User: The target is a bacterial MmcQ/YjbR family DNA-binding protein, and the site is a largely helical surface where greasy side chains lie among charged ones. How can a nanobody cover the former while satisfying the latter?

Target: MNINDLKNYCLNKKGVYIDFPFDDRTITFKIGSKMFALSDIKTGEEKNLKVNLKCNPELAMDLRNIYEGVIPGWHMNKKHWNSVFLNSDIPINEIFKMIDHSYELVFKSLKKSEKAKIEV

Starting nanobody, numbered sequentially along the chain: QVQLQESGGGLVQPGGSLRLSCAASGTITNDTFLGWYRQAPGKERELVASIGSGDVTNYAESVEGRFTISRDNVKNTLYLQMNSLKPEDTAMYYCRDIWRMSWGQGTQVTVSS

Co-folded model of the target and the binder:
């Protein structure tokens, strides 16, 4: 799984847009005013490509126990965020579920006005 | 909503075998992520085995080679085959739908001479 695969999957979700709030190599995927995915992109280092994703705290602990490629969120609140390595011991379908879960958590936390703009 | 119900626990001698079952009220598919957890008296609940997408399995080091997780998607049932049981395996065993974060009620496994 490469950076374009990550972009395509995230951008297919309703209301998702890209932002570079820190520098030109830190990509964020946002809905409304909040991010649900963050990746620090380095050209040519696909084996170390990871995405930070929001996660229910109990589920986050389970996923870290099950997968070597899931660790506490780097530079993020470690209770609520995981770093997920895209080219690791994690099946791709499970990575998609982790992205979906992060999207759903962040969507639920949006203001009613923001939710309404995303819901068709 | 998934309701989970374990069965097959009991009293067994060291070296014996048991097969645990977990019946799910909802649909189990190849993408459903299921696990067996256990909690011994005075200990924290721990993951024993999991089965995820594409039937990828993971086992706790303490049970690897002795326990086998499997599922039957037609019967909506998760299984744990436990062989070469040890007194250290004595615990309440729980089935979990990991992504739905649903728990079963538990079934007691007691291994004693």

Advisor: Burying nonpolar surface generally helps, while burying an unpaired charge is costly. All structures and outcomes here come from computer prediction, with no laboratory measurement. Each mutant is built on the best design so far and compared with it.

User: The nanobody's S53, in CDR2, hydrogen-bonds to target N93. What does S to D at position 53 do?

Advisor: It is expected to reduce affinity. Aspartate keeps the hydrogen bond, but its negative charge may be unwelcome near target E94.

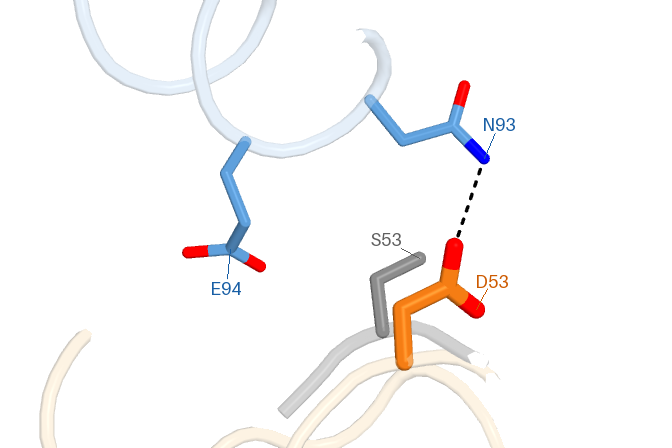
S to D at position 53 beside target N93 and E94, with the old side chain gray, the new one orange and target residues blue. Here and below, any dashes link polar atoms that lie close in one sampled model; the discussion ignores those that don't recur across predictions.

User: In CDR3, W99 lies against target L59, L63, E94, K97, M98 and H101, and hydrogen-bonds to E94. What about W to Q at position 99?

Advisor: The mutant ranks far lower, and no reliable binding arrangement emerges. Glutamine can donate a hydrogen bond but probably cannot replace the broad nonpolar ring.

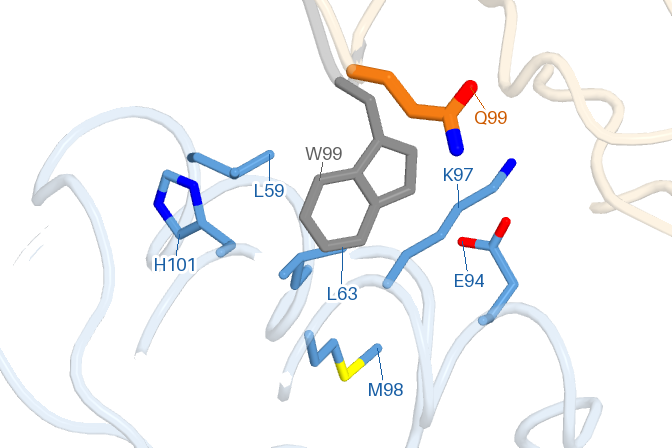
W to Q at position 99, laid onto the earlier design's pose, with target L59, L63, E94, K97, M98 and H101.

User: Suppose T to Y at position 32 joins S to H at position 53. T32, in CDR1, grazes target K97, while S53 bonds to target N93.

Advisor: Predicted affinity falls. The tyrosine finds no lasting contact, while the histidine keeps the N93 bond and rests against target P91 and N93. These contacts don't explain the loss, and either change could be responsible.

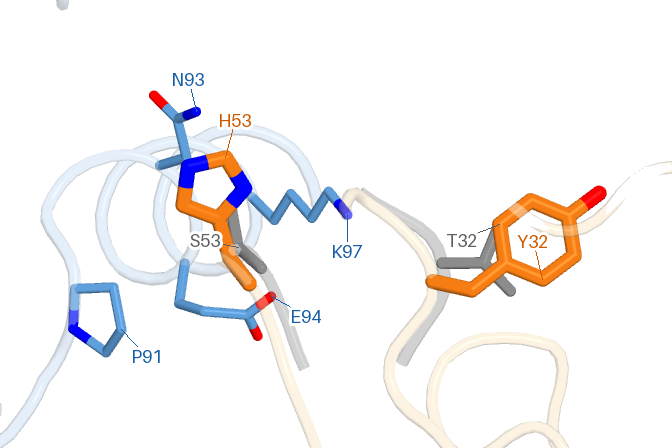
T to Y at position 32 and S to H at position 53, with target P91, N93, E94 and K97.

User: How does W to M at position 99 fare, replacing the ring that lies against target L59, L63 and M98?

Advisor: It is expected to reduce affinity sharply, and the complex cannot be placed with confidence. Methionine is greasy but slender, so nonpolar character alone seems insufficient.

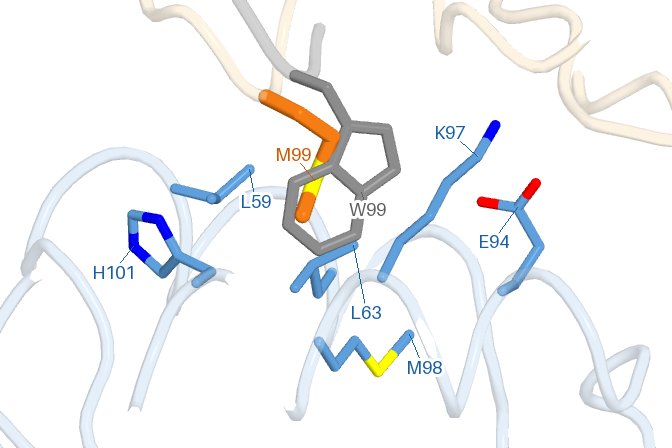
W to M at position 99, with target L59, L63, E94, K97, M98 and H101.

User: And G to A at position 52 with W to L at position 99? G52, in CDR2, has no stable target contact, whereas W99 has its broad patch.

Advisor: This pair ranks much lower, with an uncertain pose. Losing tryptophan is the likely cause, although the alanine's effect cannot be separated.

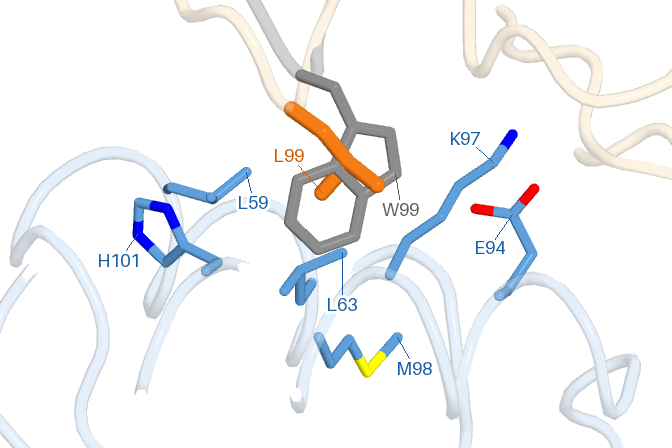
W to L at position 99, with target L59, L63, E94, K97, M98 and H101.

User: The nanobody's S50, in CDR2, just brushes target I66. What follows from S to N at position 50?

Advisor: The change is expected to reduce affinity. Asparagine still only brushes I66, while nanobody Y37 loses its packing against target D62, nanobody L47 leaves I66, and nanobody N58 loses its bond to the I66 backbone. The larger polar group may nudge this face out of position.

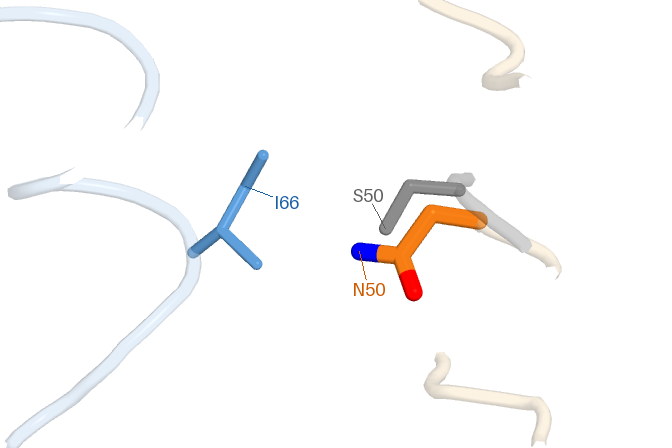
S to N at position 50, beside target I66.

User: What if that same light contact with I66 meets S to T at position 50?

Advisor: The mutant ranks about level, so serine stays. Threonine settles against I66, plausibly through its extra methyl group, but the closer contact brings no evident gain.

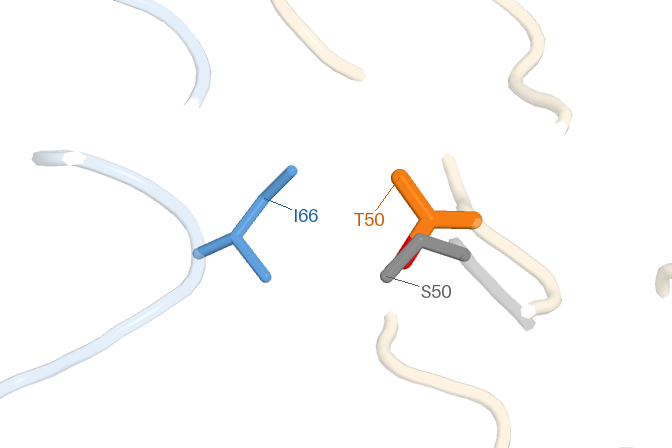
S to T at position 50, beside target I66.

User: In CDR1, F33 rests on target I66, Y67 and E94. How about F to M at position 33, plus W to D at position 99, in the patch around target L59 and M98?

Advisor: Together they rank lower, and the pose is too uncertain to assign contacts. A charge among nonpolar residues is a plausible cause, but both changes could contribute.

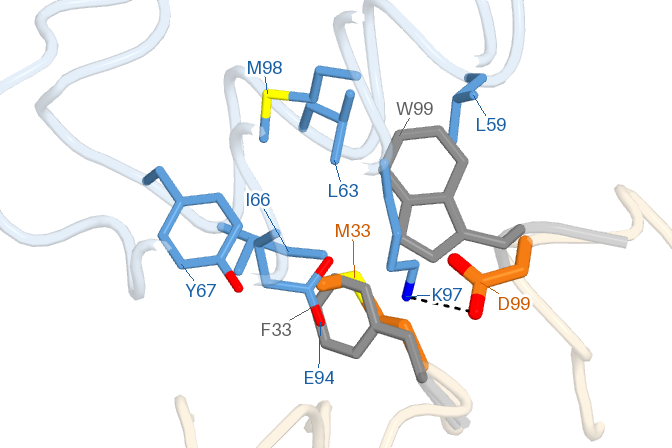
F to M at position 33 and W to D at position 99, with target L59, L63, I66, Y67, E94, K97 and M98.

User: What does W to D at position 99 do alone, given tryptophan's packing and its bond to target E94?

Advisor: Predicted affinity drops steeply, again without a dependable pose. Aspartate is small and would probably repel E94. The double mutant falls less, but such uncertain structures cannot establish a benefit from methionine at position 33.

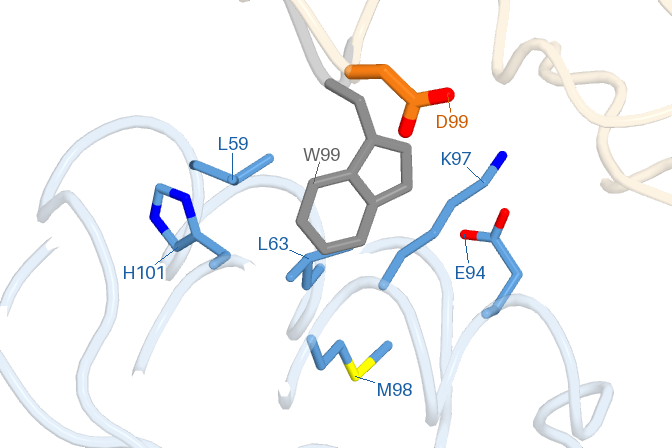
W to D at position 99, laid onto the earlier design's pose, with target L59, L63, E94, K97, M98 and H101.

User: In CDR3, R96 leans on target E58 and forms salt bridges with target E58 and D62. What about R to K at position 96?

Advisor: It is expected to enhance affinity, and this becomes the best design so far. Lysine keeps the salt bridges without packing on E58. Nanobody M101 now meets E58, while nanobody Y37 stops packing against D62. The slimmer side chain may fit the acidic pair more easily.

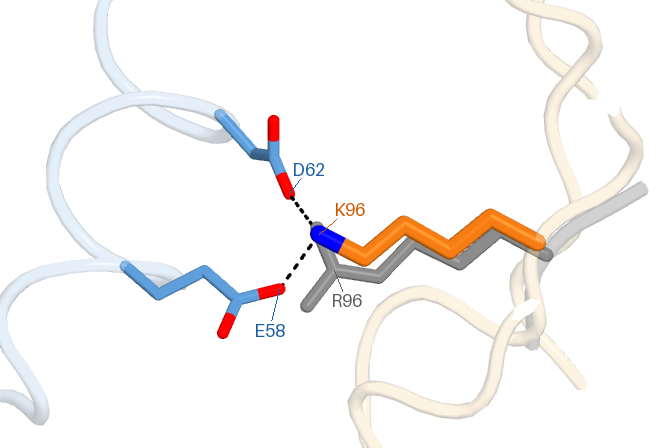
R to K at position 96, with target E58 and D62.

User: In that design, T32 has no persistent target contact and S53 only skims target N93 and E94. How do T to P at position 32 and S to G at position 53 fare?

Advisor: Expected affinity is essentially unchanged, so neither is kept. Proline makes no steady contact, and glycine skims E94. Nanobody D31 comes near the like-charged E94, and W99 loses touch with target L63. Serine's hydroxyl seems dispensable, at least in this pairing.

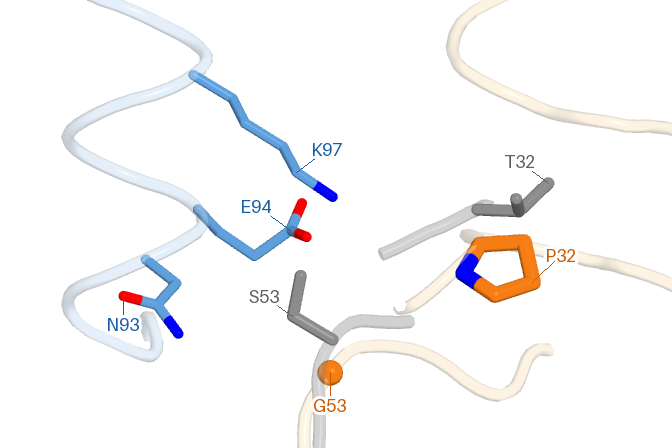
T to P at position 32 and S to G at position 53, with target N93, E94 and K97.

User: Consider S to P at position 53 with N to K at position 58. S53 skims target N93 and E94, and nanobody N58, in CDR2, hydrogen-bonds to the backbone of target I66.

Advisor: The mutant ranks higher, and both changes carry forward. Proline sits against E94, while lysine keeps the backbone bond and also lies along I66. Proline may stiffen the loop and lysine's long chain may cover nonpolar surface, but neither can be credited separately.

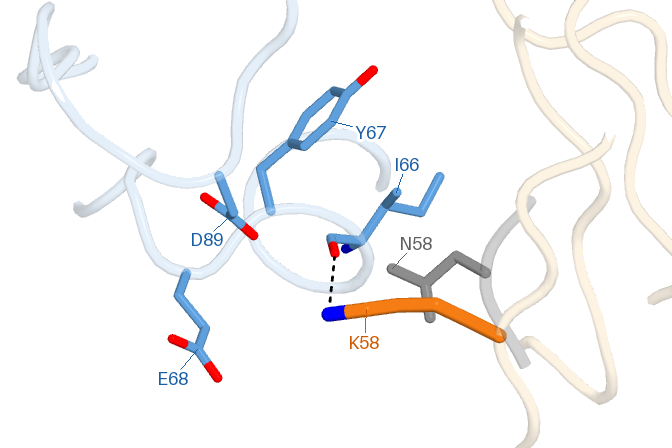
N to K at position 58, with target I66, Y67, E68 and D89.

User: What about F to V at position 33, where the ring presses on target I66, Y67 and E94?

Advisor: This is expected to enhance affinity greatly, giving a new best design so far. Valine touches those residues only lightly, and nanobody P53 now also rests on target P91. Perhaps the bulky ring holds the surfaces apart, and a smaller side chain lets its neighbor settle.

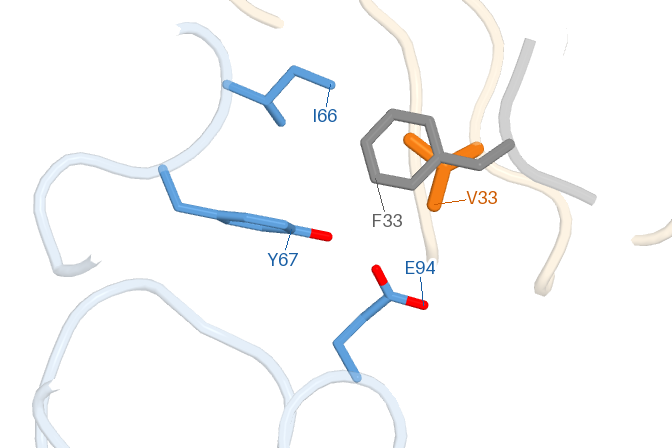
F to V at position 33, with target I66, Y67 and E94.

User: In this design, W99 still spans the patch from target L59 to H101. What does W to L at position 99 do alone?

Advisor: It ranks far lower, and no trustworthy pose is found. Leucine probably covers too little surface, and its side chain cannot hydrogen-bond to target E94.

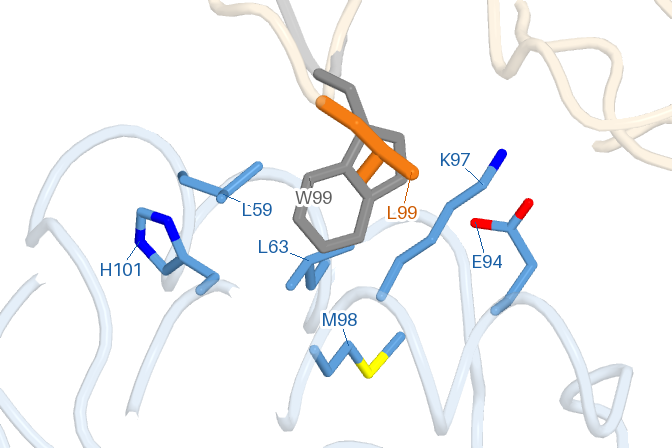
W to L at position 99, with target L59, L63, E94, K97, M98 and H101.

User: And W to M at position 99, facing the same patch in this background?

Advisor: A large loss of affinity is predicted. Methionine reaches target L59 and K97, but the contacts with L63, M98 and H101 disappear, as do the packing and hydrogen bond with E94. This suggests the patch needs the ring's full breadth.

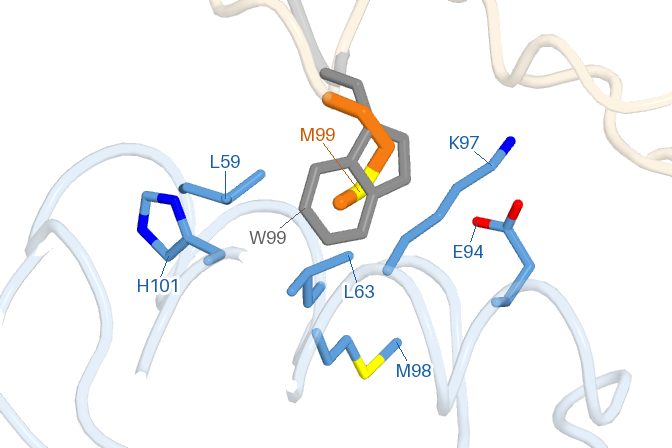
W to M at position 99, with target L59, L63, E94, K97, M98 and H101.

User: Nanobody P53 rests on target P91 and E94, and K96 pairs with target E58 and D62. What about P to Y at position 53 with K to N at position 96?

Advisor: The combination ranks much lower. Tyrosine only grazes P91, and asparagine holds no steady contact. The nanobody loses the hydrogen bonds from Y37 to target D62 and W103 to target E58, plus M101's contact with target N56. Its R100 now pairs with D62, and its L47 meets target I66. Removing the charge at position 96 probably unsettles this region, though the tyrosine may also hurt.

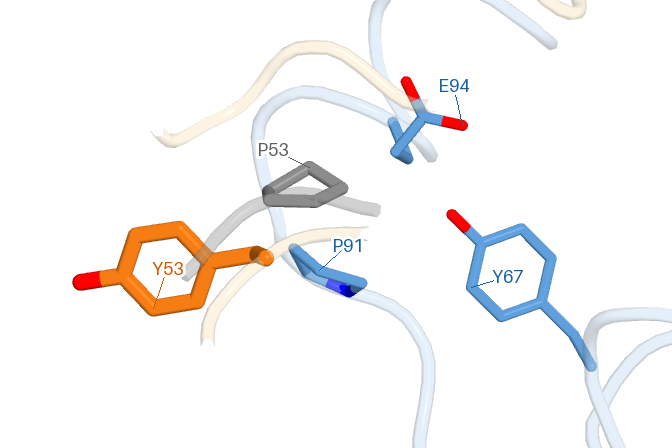
P to Y at position 53, with target Y67, P91 and E94.

User: Which design ranks highest overall?

Advisor: The one combining F to V at position 33, S to P at position 53, N to K at position 58 and R to K at position 96. It ranks far higher than the start, with a confidently predicted interface.

Its sequence: QVQLQESGGGLVQPGGSLRLSCAASGTITNDTVLGWYRQAPGKERELVASIGPGDVTKYAESVEGRFTISRDNVKNTLYLQMNSLKPEDTAMYYCKDIWRMSWGQGTQVTVSS

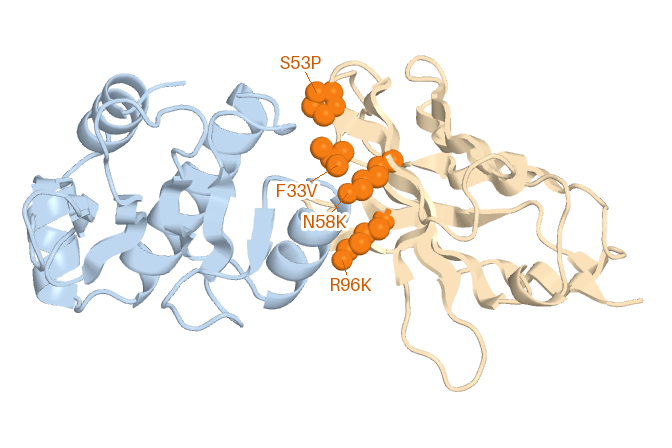
The whole final complex, with the target pale blue, the nanobody pale orange and side chains that differ from the start as orange spheres.

User: What does this target want from a binder?

Advisor: The predictions favor tryptophan at position 99, covering the patch around target L59, L63 and M98 and bonding to E94. They favor a positive charge at position 96, preferably lysine, facing target E58 and D62, which also accept hydrogen bonds from framework residues W103 and Y37, respectively.

Around target I66, they favor compact valine at position 33 and serine or threonine at position 50, with nanobody I98 adding cover. Proline at position 53 and lysine at position 58 are favored as a pair: the proline meets target P91 and E94, while the lysine lies on I66 and, in the final model, bonds to the backbone of target N65.

They argue against replacing W99 with smaller side chains, putting aspartate at position 53 or asparagine at position 50, and probably against removing the charge at position 96.